# Shaping a minibinder against a bacterial response regulator

The surface this binder covers is a largely hydrophobic patch of strands and flanking helices, with charged residues around its rim. It belongs to a bacterial two-component system response regulator, and the binder is a helical minibinder of 79 residues. All structures and binding outcomes here are computed, not measured.

Target sequence: MNNKSMIILIADDDAEDRMLLKEALEETRLKNALQFVENGEELIDYLHNRGKFTDKDKYPLPGLILLDLNMPKKDGREALKEIKEDPHLRLIPVVILTTSKAEEDILKTYDLGVSSFITKPVTFASLVDMMKTLSTYWFELVQLPKM

Starting binder: MRDDRERELEELEEDLSRILRVLAEKGGLDPEERRFLEQMRDIFFSVSEFLDPEPKDVFIIIFVVHLLAQIKRMRRERR

Structure prediction before any mutation:
Amino acid sequence: MNNKSMIILIADDDAEDRMLLKEALEETRLKNALQFVENGEELIDYLHNRGKFTDKDKYPLPGLILLDLNMPKKDGREALKEIKEDPHLRLIPVVILTTSKAEEDILKTYDLGVSSFITKPVTFASLVDMMKTLSTYWFELVQLPKM
Amino acid sequence: MRDDRERELEELEEDLSRILRVLAEKGGLDPEERRFLEQMRDIFFSVSEFLDPEPKDVFIIIFVVHLLAQIKRMRRERR
């Protein structure tokens, strides 16, 4: 049952990525599933409805965050820590978009409560594992009472 | 019911195909990058009927975002 599309918030500083994704989704049922922020400062502002994100109807709280740690202005690690320290925001699953094992190892060492990592070229096994993880996580989110 | 589920799966797969076509065309993909997208599409289609129906929209979006990230990685490593 699809009651209302969950919002996925993508923190990515590449304007071409954002435009390409928007164009790709434009004529699909998924066109309104994504929201974007360009850096860690905007990520935190979005989640608290501050700055240019004050309209809560236009910028609803996401059900999933895809986070690129290599963003300017606010360190993605700093933003992640703020999210996990907030009792309302820490419930939102975060998937890290990283390109190195070193970054993954650092995040695990700091115990930042990250839901998943995408760190290697996609293989069948890694994609299946990611889909199983997200399926389990998504099912639990749908069954939780809204806060 | 079951007919609704089959229709939703077909629509989702059509959405994926449209998204990948736009990525290939607007992303300026070279032949190796296009083959990568085709391989990943085939993997998605081969497992899509076994996925729980509720998270398929989320899977599509995560899958597409992941594919775009991997294309950018391939470009950095090959250029």

Each round mutates the template, meaning the best design so far. Target residues are always marked as such, and all others belong to the binder.

## Round 1: F44R + P55I + V65R

F44 in helix 2 touches target M131, while in helix 3, P55 meets target W138 and V65 meets target L21 and L66. For predicted binding, is this variant an improvement or a regression?

Result: A regression. The complex cannot be modelled reliably. Two arginines facing hydrophobic surface are a likely cause, though no mutation is tested alone.

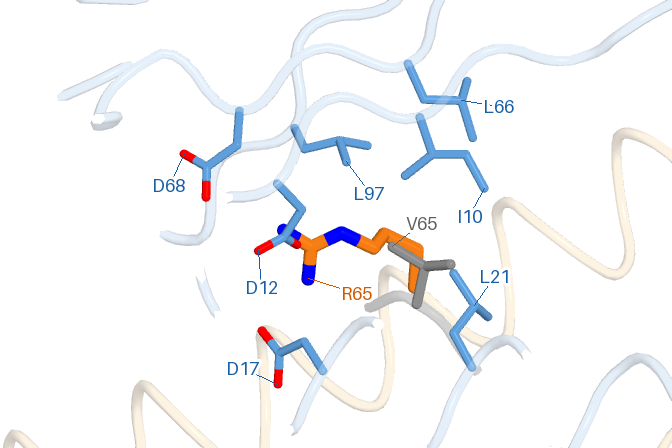
V65R near target L21, L66 and L97, with the old side chain gray, the new one orange and target residues blue. Dashes in these pictures mark polar contacts in a single prediction; a bond that most other predictions lack is treated as absent in the text.

## Round 2: D52Y

D52, in the loop before helix 3, hydrogen-bonds to target S135. Suppose D52Y were present: would this be a poorer binder?

Result: No, it is predicted to be about as good, and the template stays. The tyrosine finds no lasting partner, which suggests the hydrogen bond is dispensable.

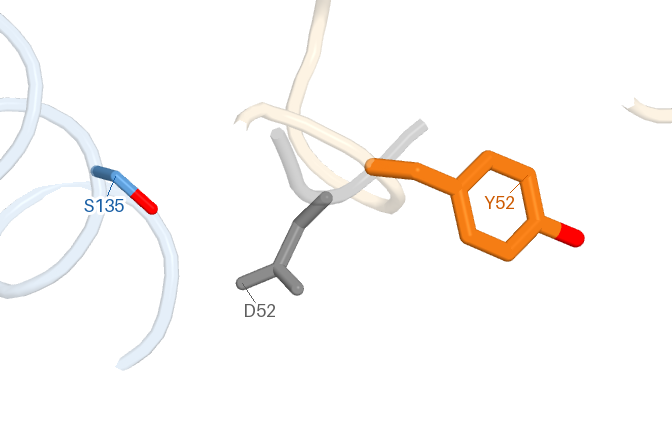
D52Y beside target S135.

## Round 3: V58I

V58 in helix 3 rests against target I8 and W138. Does V58I weaken binding?

Result: No, it strengthens predicted binding and enters the template. Isoleucine keeps both partners and also reaches target M6, so its extra methyl group probably fills spare hydrophobic space. Elsewhere, V47 gains target M131, and E11 loses its salt bridge to target R29.

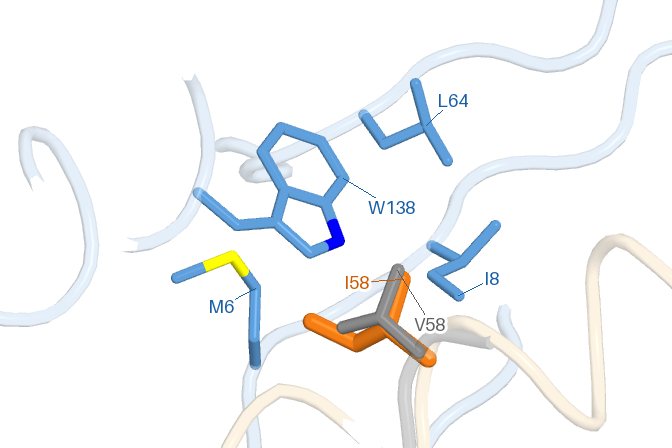
V58I among target M6, I8, L64 and W138.

## Round 4: L12P + D15E + E54V

D15 in helix 1 touches target T28 and forms a salt bridge with target R29. L12 in helix 1 and E54 in helix 3 have no stable target partners. Is binding gained or reduced?

Result: Neither; the prediction is about the same, and the template stays. E15 touches target T28 and L30 without the salt bridge, V54 meets target S135 and W138, and P12 makes no lasting contact. Gains and losses may cancel.

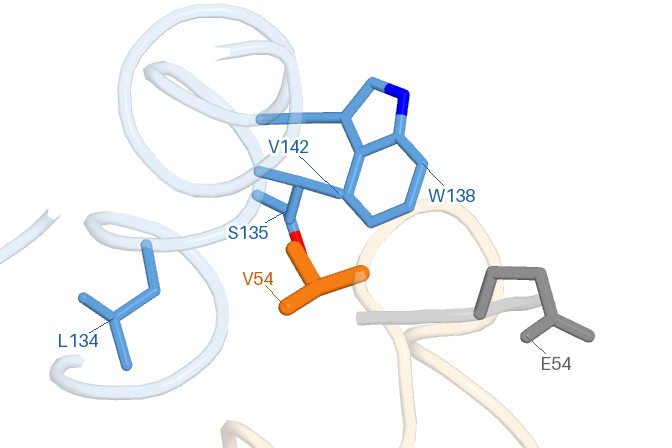
E54V near target S135 and W138, with the old binder laid onto the new pose.

## Round 5: F63Y + V65A + L67Q

In helix 3, F63 touches target L127, V65 meets target L21, L66 and L97, and L67 has no regular partner. If these mutations were the only differences from the template, would binding remain the same?

Result: No, it is predicted to decrease sharply, and no dependable pose emerges. All three changes make helix 3 less hydrophobic, which may be their shared problem.

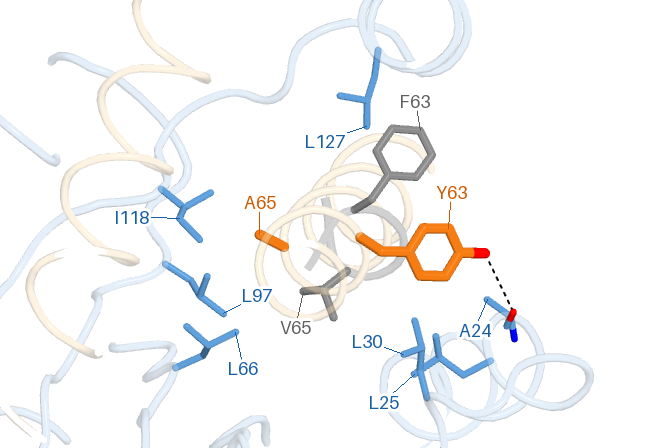
F63Y + V65A with target L66, L97, I118 and L127.

## Round 6: D15E + R18K + I19M

In helix 1, D15 contacts target T28 and R29, R18 grazes target E27 and T28, and I19 lies against target A24, L25 and T28. Is this variant predicted to be the better binder?

Result: No, it is predicted to be worse, and its placement is uncertain. D15E is tolerated in round 4, so suspicion falls on the other two, perhaps the loss of isoleucine's compact fit.

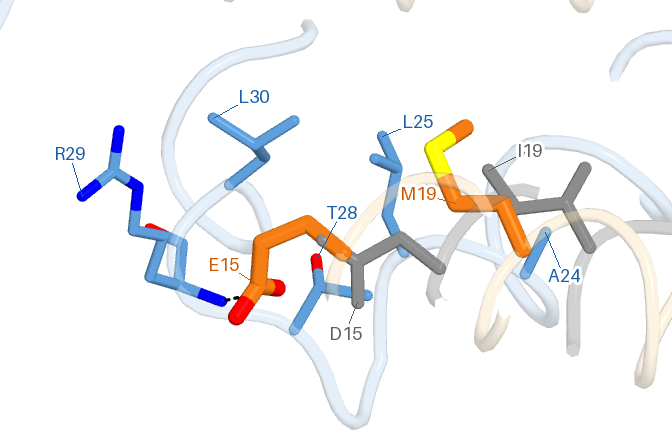
I19M + D15E near target A24, L25, T28 and R29.

## Round 7: P55M + H66Y + L68I

Along helix 3, P55 touches target W138, H66 target M130, and L68 target L21. Is this an improvement or a regression in modelled binding?

Result: An improvement, and all three mutations join the template. The binder shifts, with M55 spanning target L134, S135 and W138, Y66 meeting target P121 and L127, and I68 keeping target L21. Broader nonpolar contact plausibly helps, but the credit cannot be divided.

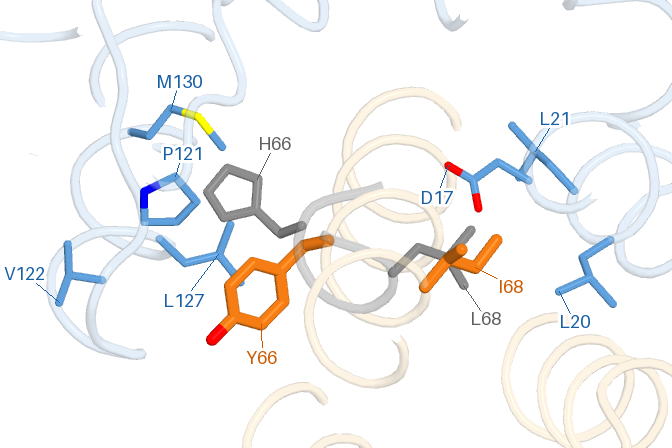
H66Y + L68I with target L21, P121, L127 and M130.

## Round 8: I43M + I58K + Y66Q

I43 in helix 2 touches target F124, I58 meets target M6 and I8, and Y66 meets target P121 and L127. With these mutations, would the design become a poorer binder?

Result: Yes, a far poorer one by prediction. M43 moves to target V128, K58 only brushes target I8 and G63, and Q66 keeps just target L127. Putting a charge into the hydrophobic site of I58 is a likely contributor.

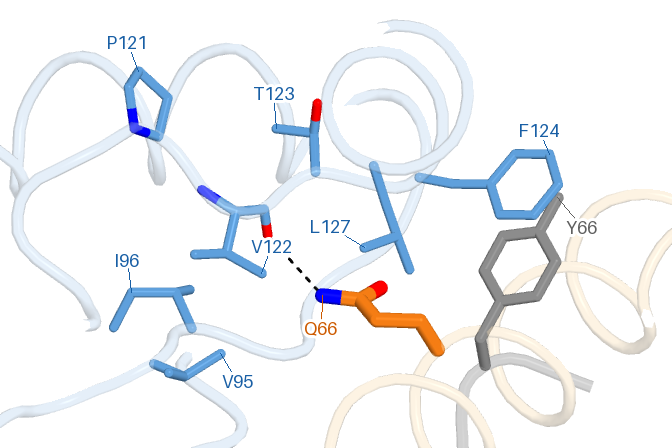
Y66Q near target P121, V122 and L127.

## Round 9: D15S + L23Y

In helix 1, D15 pairs with target R29 and L23 leans on target L20. Does D15S + L23Y weaken binding?

Result: No, predicted binding looks unaffected, and the template stays. S15 gives up the salt bridge, Y23 keeps target L20, and R76 gains a hydrogen bond to target T99. The salt bridge appears nonessential.

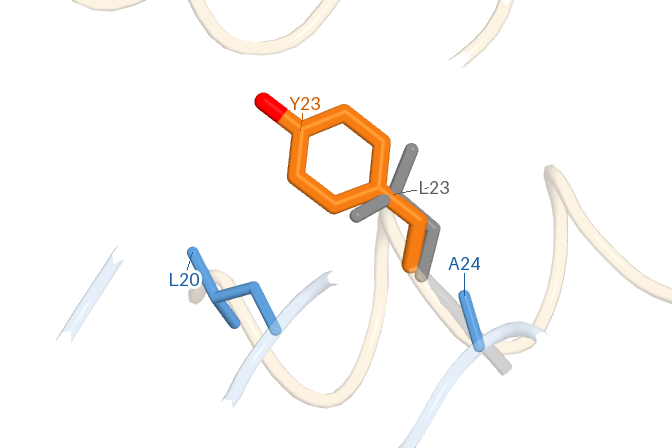
L23Y beside target L20 and A24.

## Round 10: M40L + Y66D

M40 in helix 2 contacts target F124, and Y66 sits against target P121 and L127. Is binding gained or reduced with this pair?

Result: Reduced, in the prediction. Both new side chains touch target V122 in place of the former partners. A short, charged aspartate probably suits this nonpolar patch less than an aromatic ring does, although M40L may contribute.

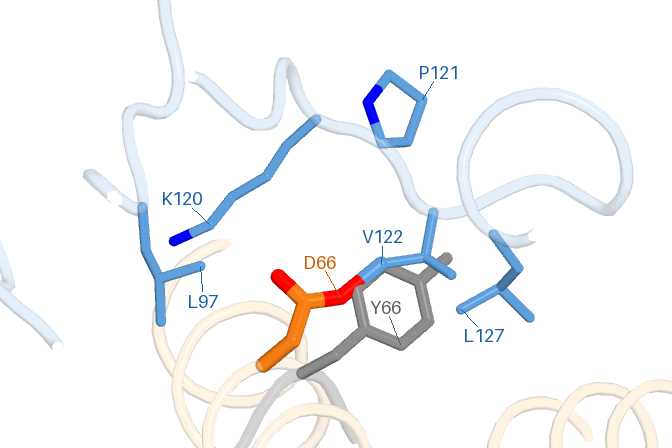
Y66D near target P121, V122 and L127.

## Round 11: D57M + V64Y

In helix 3, D57 forms a salt bridge with target R29 and touches target L30, while V64 touches target L21. With only these changes, would binding remain the same?

Result: No, it is expected to decrease. M57 keeps target L30 but loses the salt bridge. Y64 contacts target L20, L21 and A24 and hydrogen-bonds to the backbone of target L20. However, I19, F44 and F63 each lose a partner, so the bulky ring may disturb the wider fit.

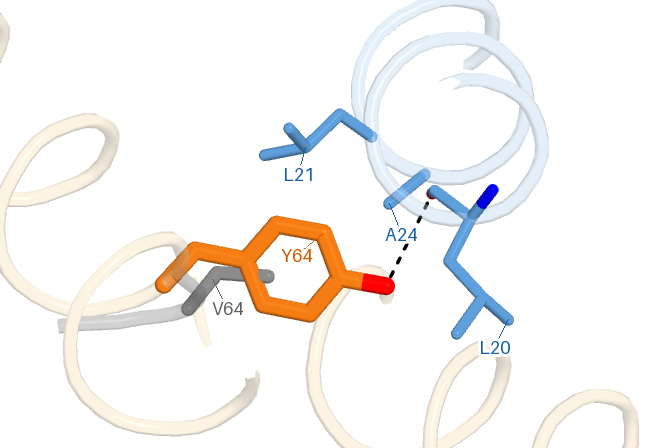
V64Y against target L20, L21 and A24.

## Round 12: V64T + A69W

V64 touches target L21, while A69, further along helix 3, has no consistent contact. Is this variant predicted to be the better binder?

Result: Yes, it is predicted to be better, and it becomes the template. The binder shifts, and T64 keeps target L21. W69 hydrogen-bonds to target D12 and lies against target L66, L67, D68 and L97, while K72 gains a salt bridge to target D12. Tryptophan's broad ring and NH group plausibly suit this mix of leucines and aspartates, though its effect is not separated from that of V64T.

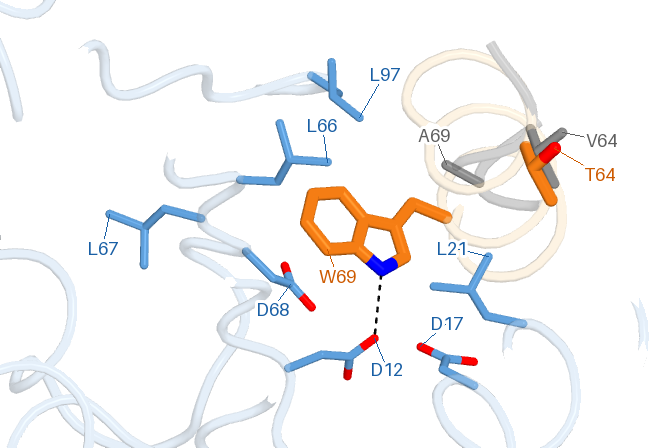
A69W + V64T with target D12, L21, L66, D68 and L97.

## Round 13: I19V + G27M + V65L

I19 touches target A24, L25 and T28, G27 in helix 1 skims target L20, and V65 meets target L21, L66 and L97. Is the variant an improvement or a regression for predicted binding?

Result: A regression. M27 reaches target L20, but V19 retains only target A24, and L65 only target L21. Positions 19 and 65 seem to need a particular shape as well as hydrophobicity.

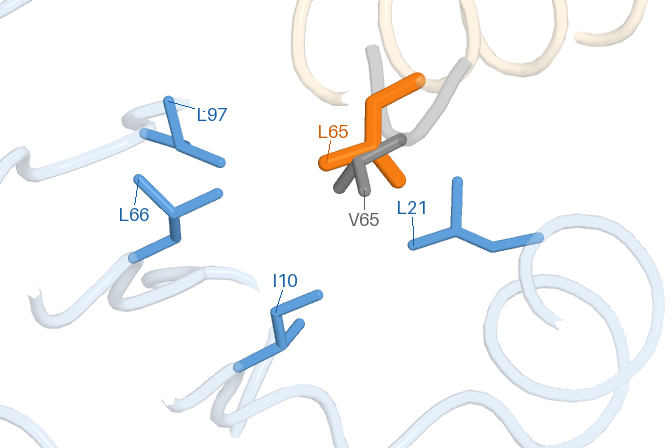
V65L among target I10, L21, L66 and L97.

## Round 14: I68M

I68 rests on target D17, L20 and L21. Suppose I68M were present: would this be a poorer binder?

Result: Yes, it is predicted to be poorer. Methionine touches the same residues, so the contacts do not explain the drop. Its more flexible chain may cost more to hold in place.

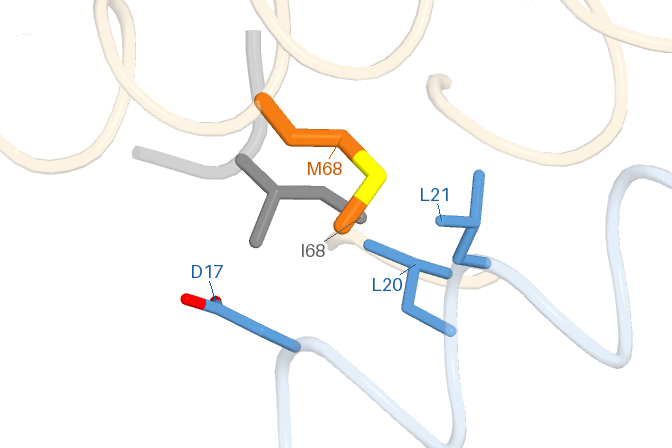
I68M beside target D17, L20 and L21.

## Round 15: M40Q + R73E

M40 now touches target V122, and R73 in helix 3 touches target S100. Does M40Q + R73E weaken binding?

Result: No, computed binding looks unaffected, and the template stays. Q40 has no stable partner and E73 only grazes target N70 and T99, suggesting that the old contacts add little.

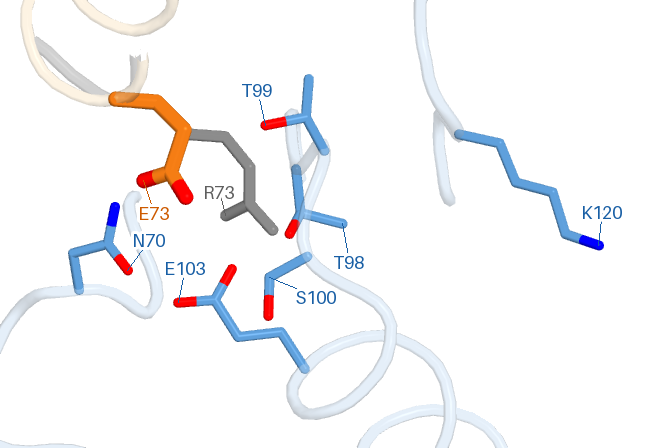
R73E near target N70, T99 and S100.

## Round 16: I62L

I62 in helix 3 nestles among target L64, L66, L97 and M130. Is binding gained or reduced with I62L?

Result: Predicted binding is reduced. Leucine keeps only target L66 and M130, while Y66 loses target L97 and W69 loses its hydrogen bond to target D12. Moving the side chain's branch point apparently unsettles the neighbouring turns of the helix.

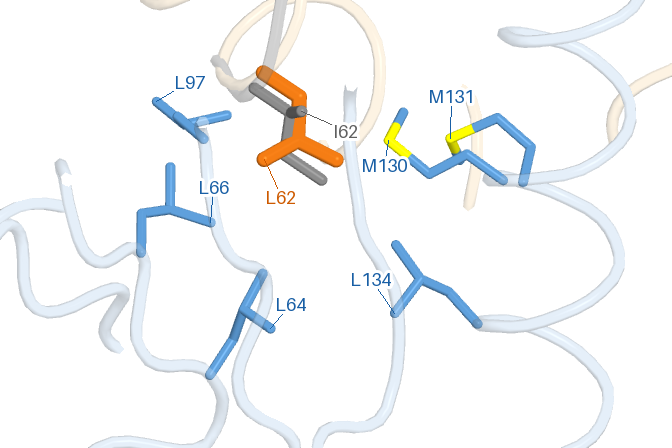
I62L among target L64, L66, L97 and M130.

## Which design comes out best?

The round 12 template does. It carries P55M + V58I + V64T + H66Y + L68I + A69W and is predicted to bind far better than the starting design, with a confidently modelled interface.

Final binder: MRDDRERELEELEEDLSRILRVLAEKGGLDPEERRFLEQMRDIFFSVSEFLDPEMKDIFIIIFTVYLIWQIKRMRRERR

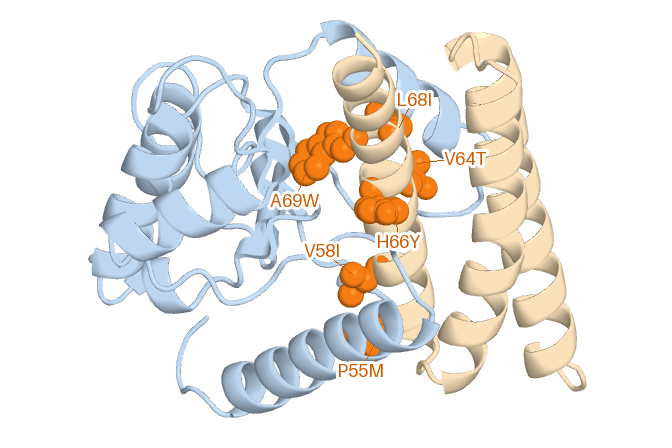
The final complex, with the target pale blue, the binder pale orange and side chains that differ from the start as orange spheres.

## What does this target want from a binder?

The predictions favor a closely fitted, mostly hydrophobic face on helix 3. Single mutations give the clearest evidence, preferring isoleucine over valine at 58, over leucine at 62 and over methionine at 68.

Combined mutations support methionine at 55 by target W138, valine at 65 among the target's leucines, tyrosine at 66, and tryptophan at 69 reaching target D12, with threonine accepted at 64. Nearby, K72 complements target D12, D17 and D68, and helix 1 appears best served by isoleucine at 19. The polar contacts at 15 and 52 look optional, and positions 40 and 73 tolerate some change.

The predictions disfavor variants that put charge at 44, 58, 65 or 66, resize the side chain at 65, or add bulk at 64, although each of these changes comes with other mutations. Even a swap between hydrophobic residues of equal size can lower predicted binding, so shape deserves as much attention as chemistry.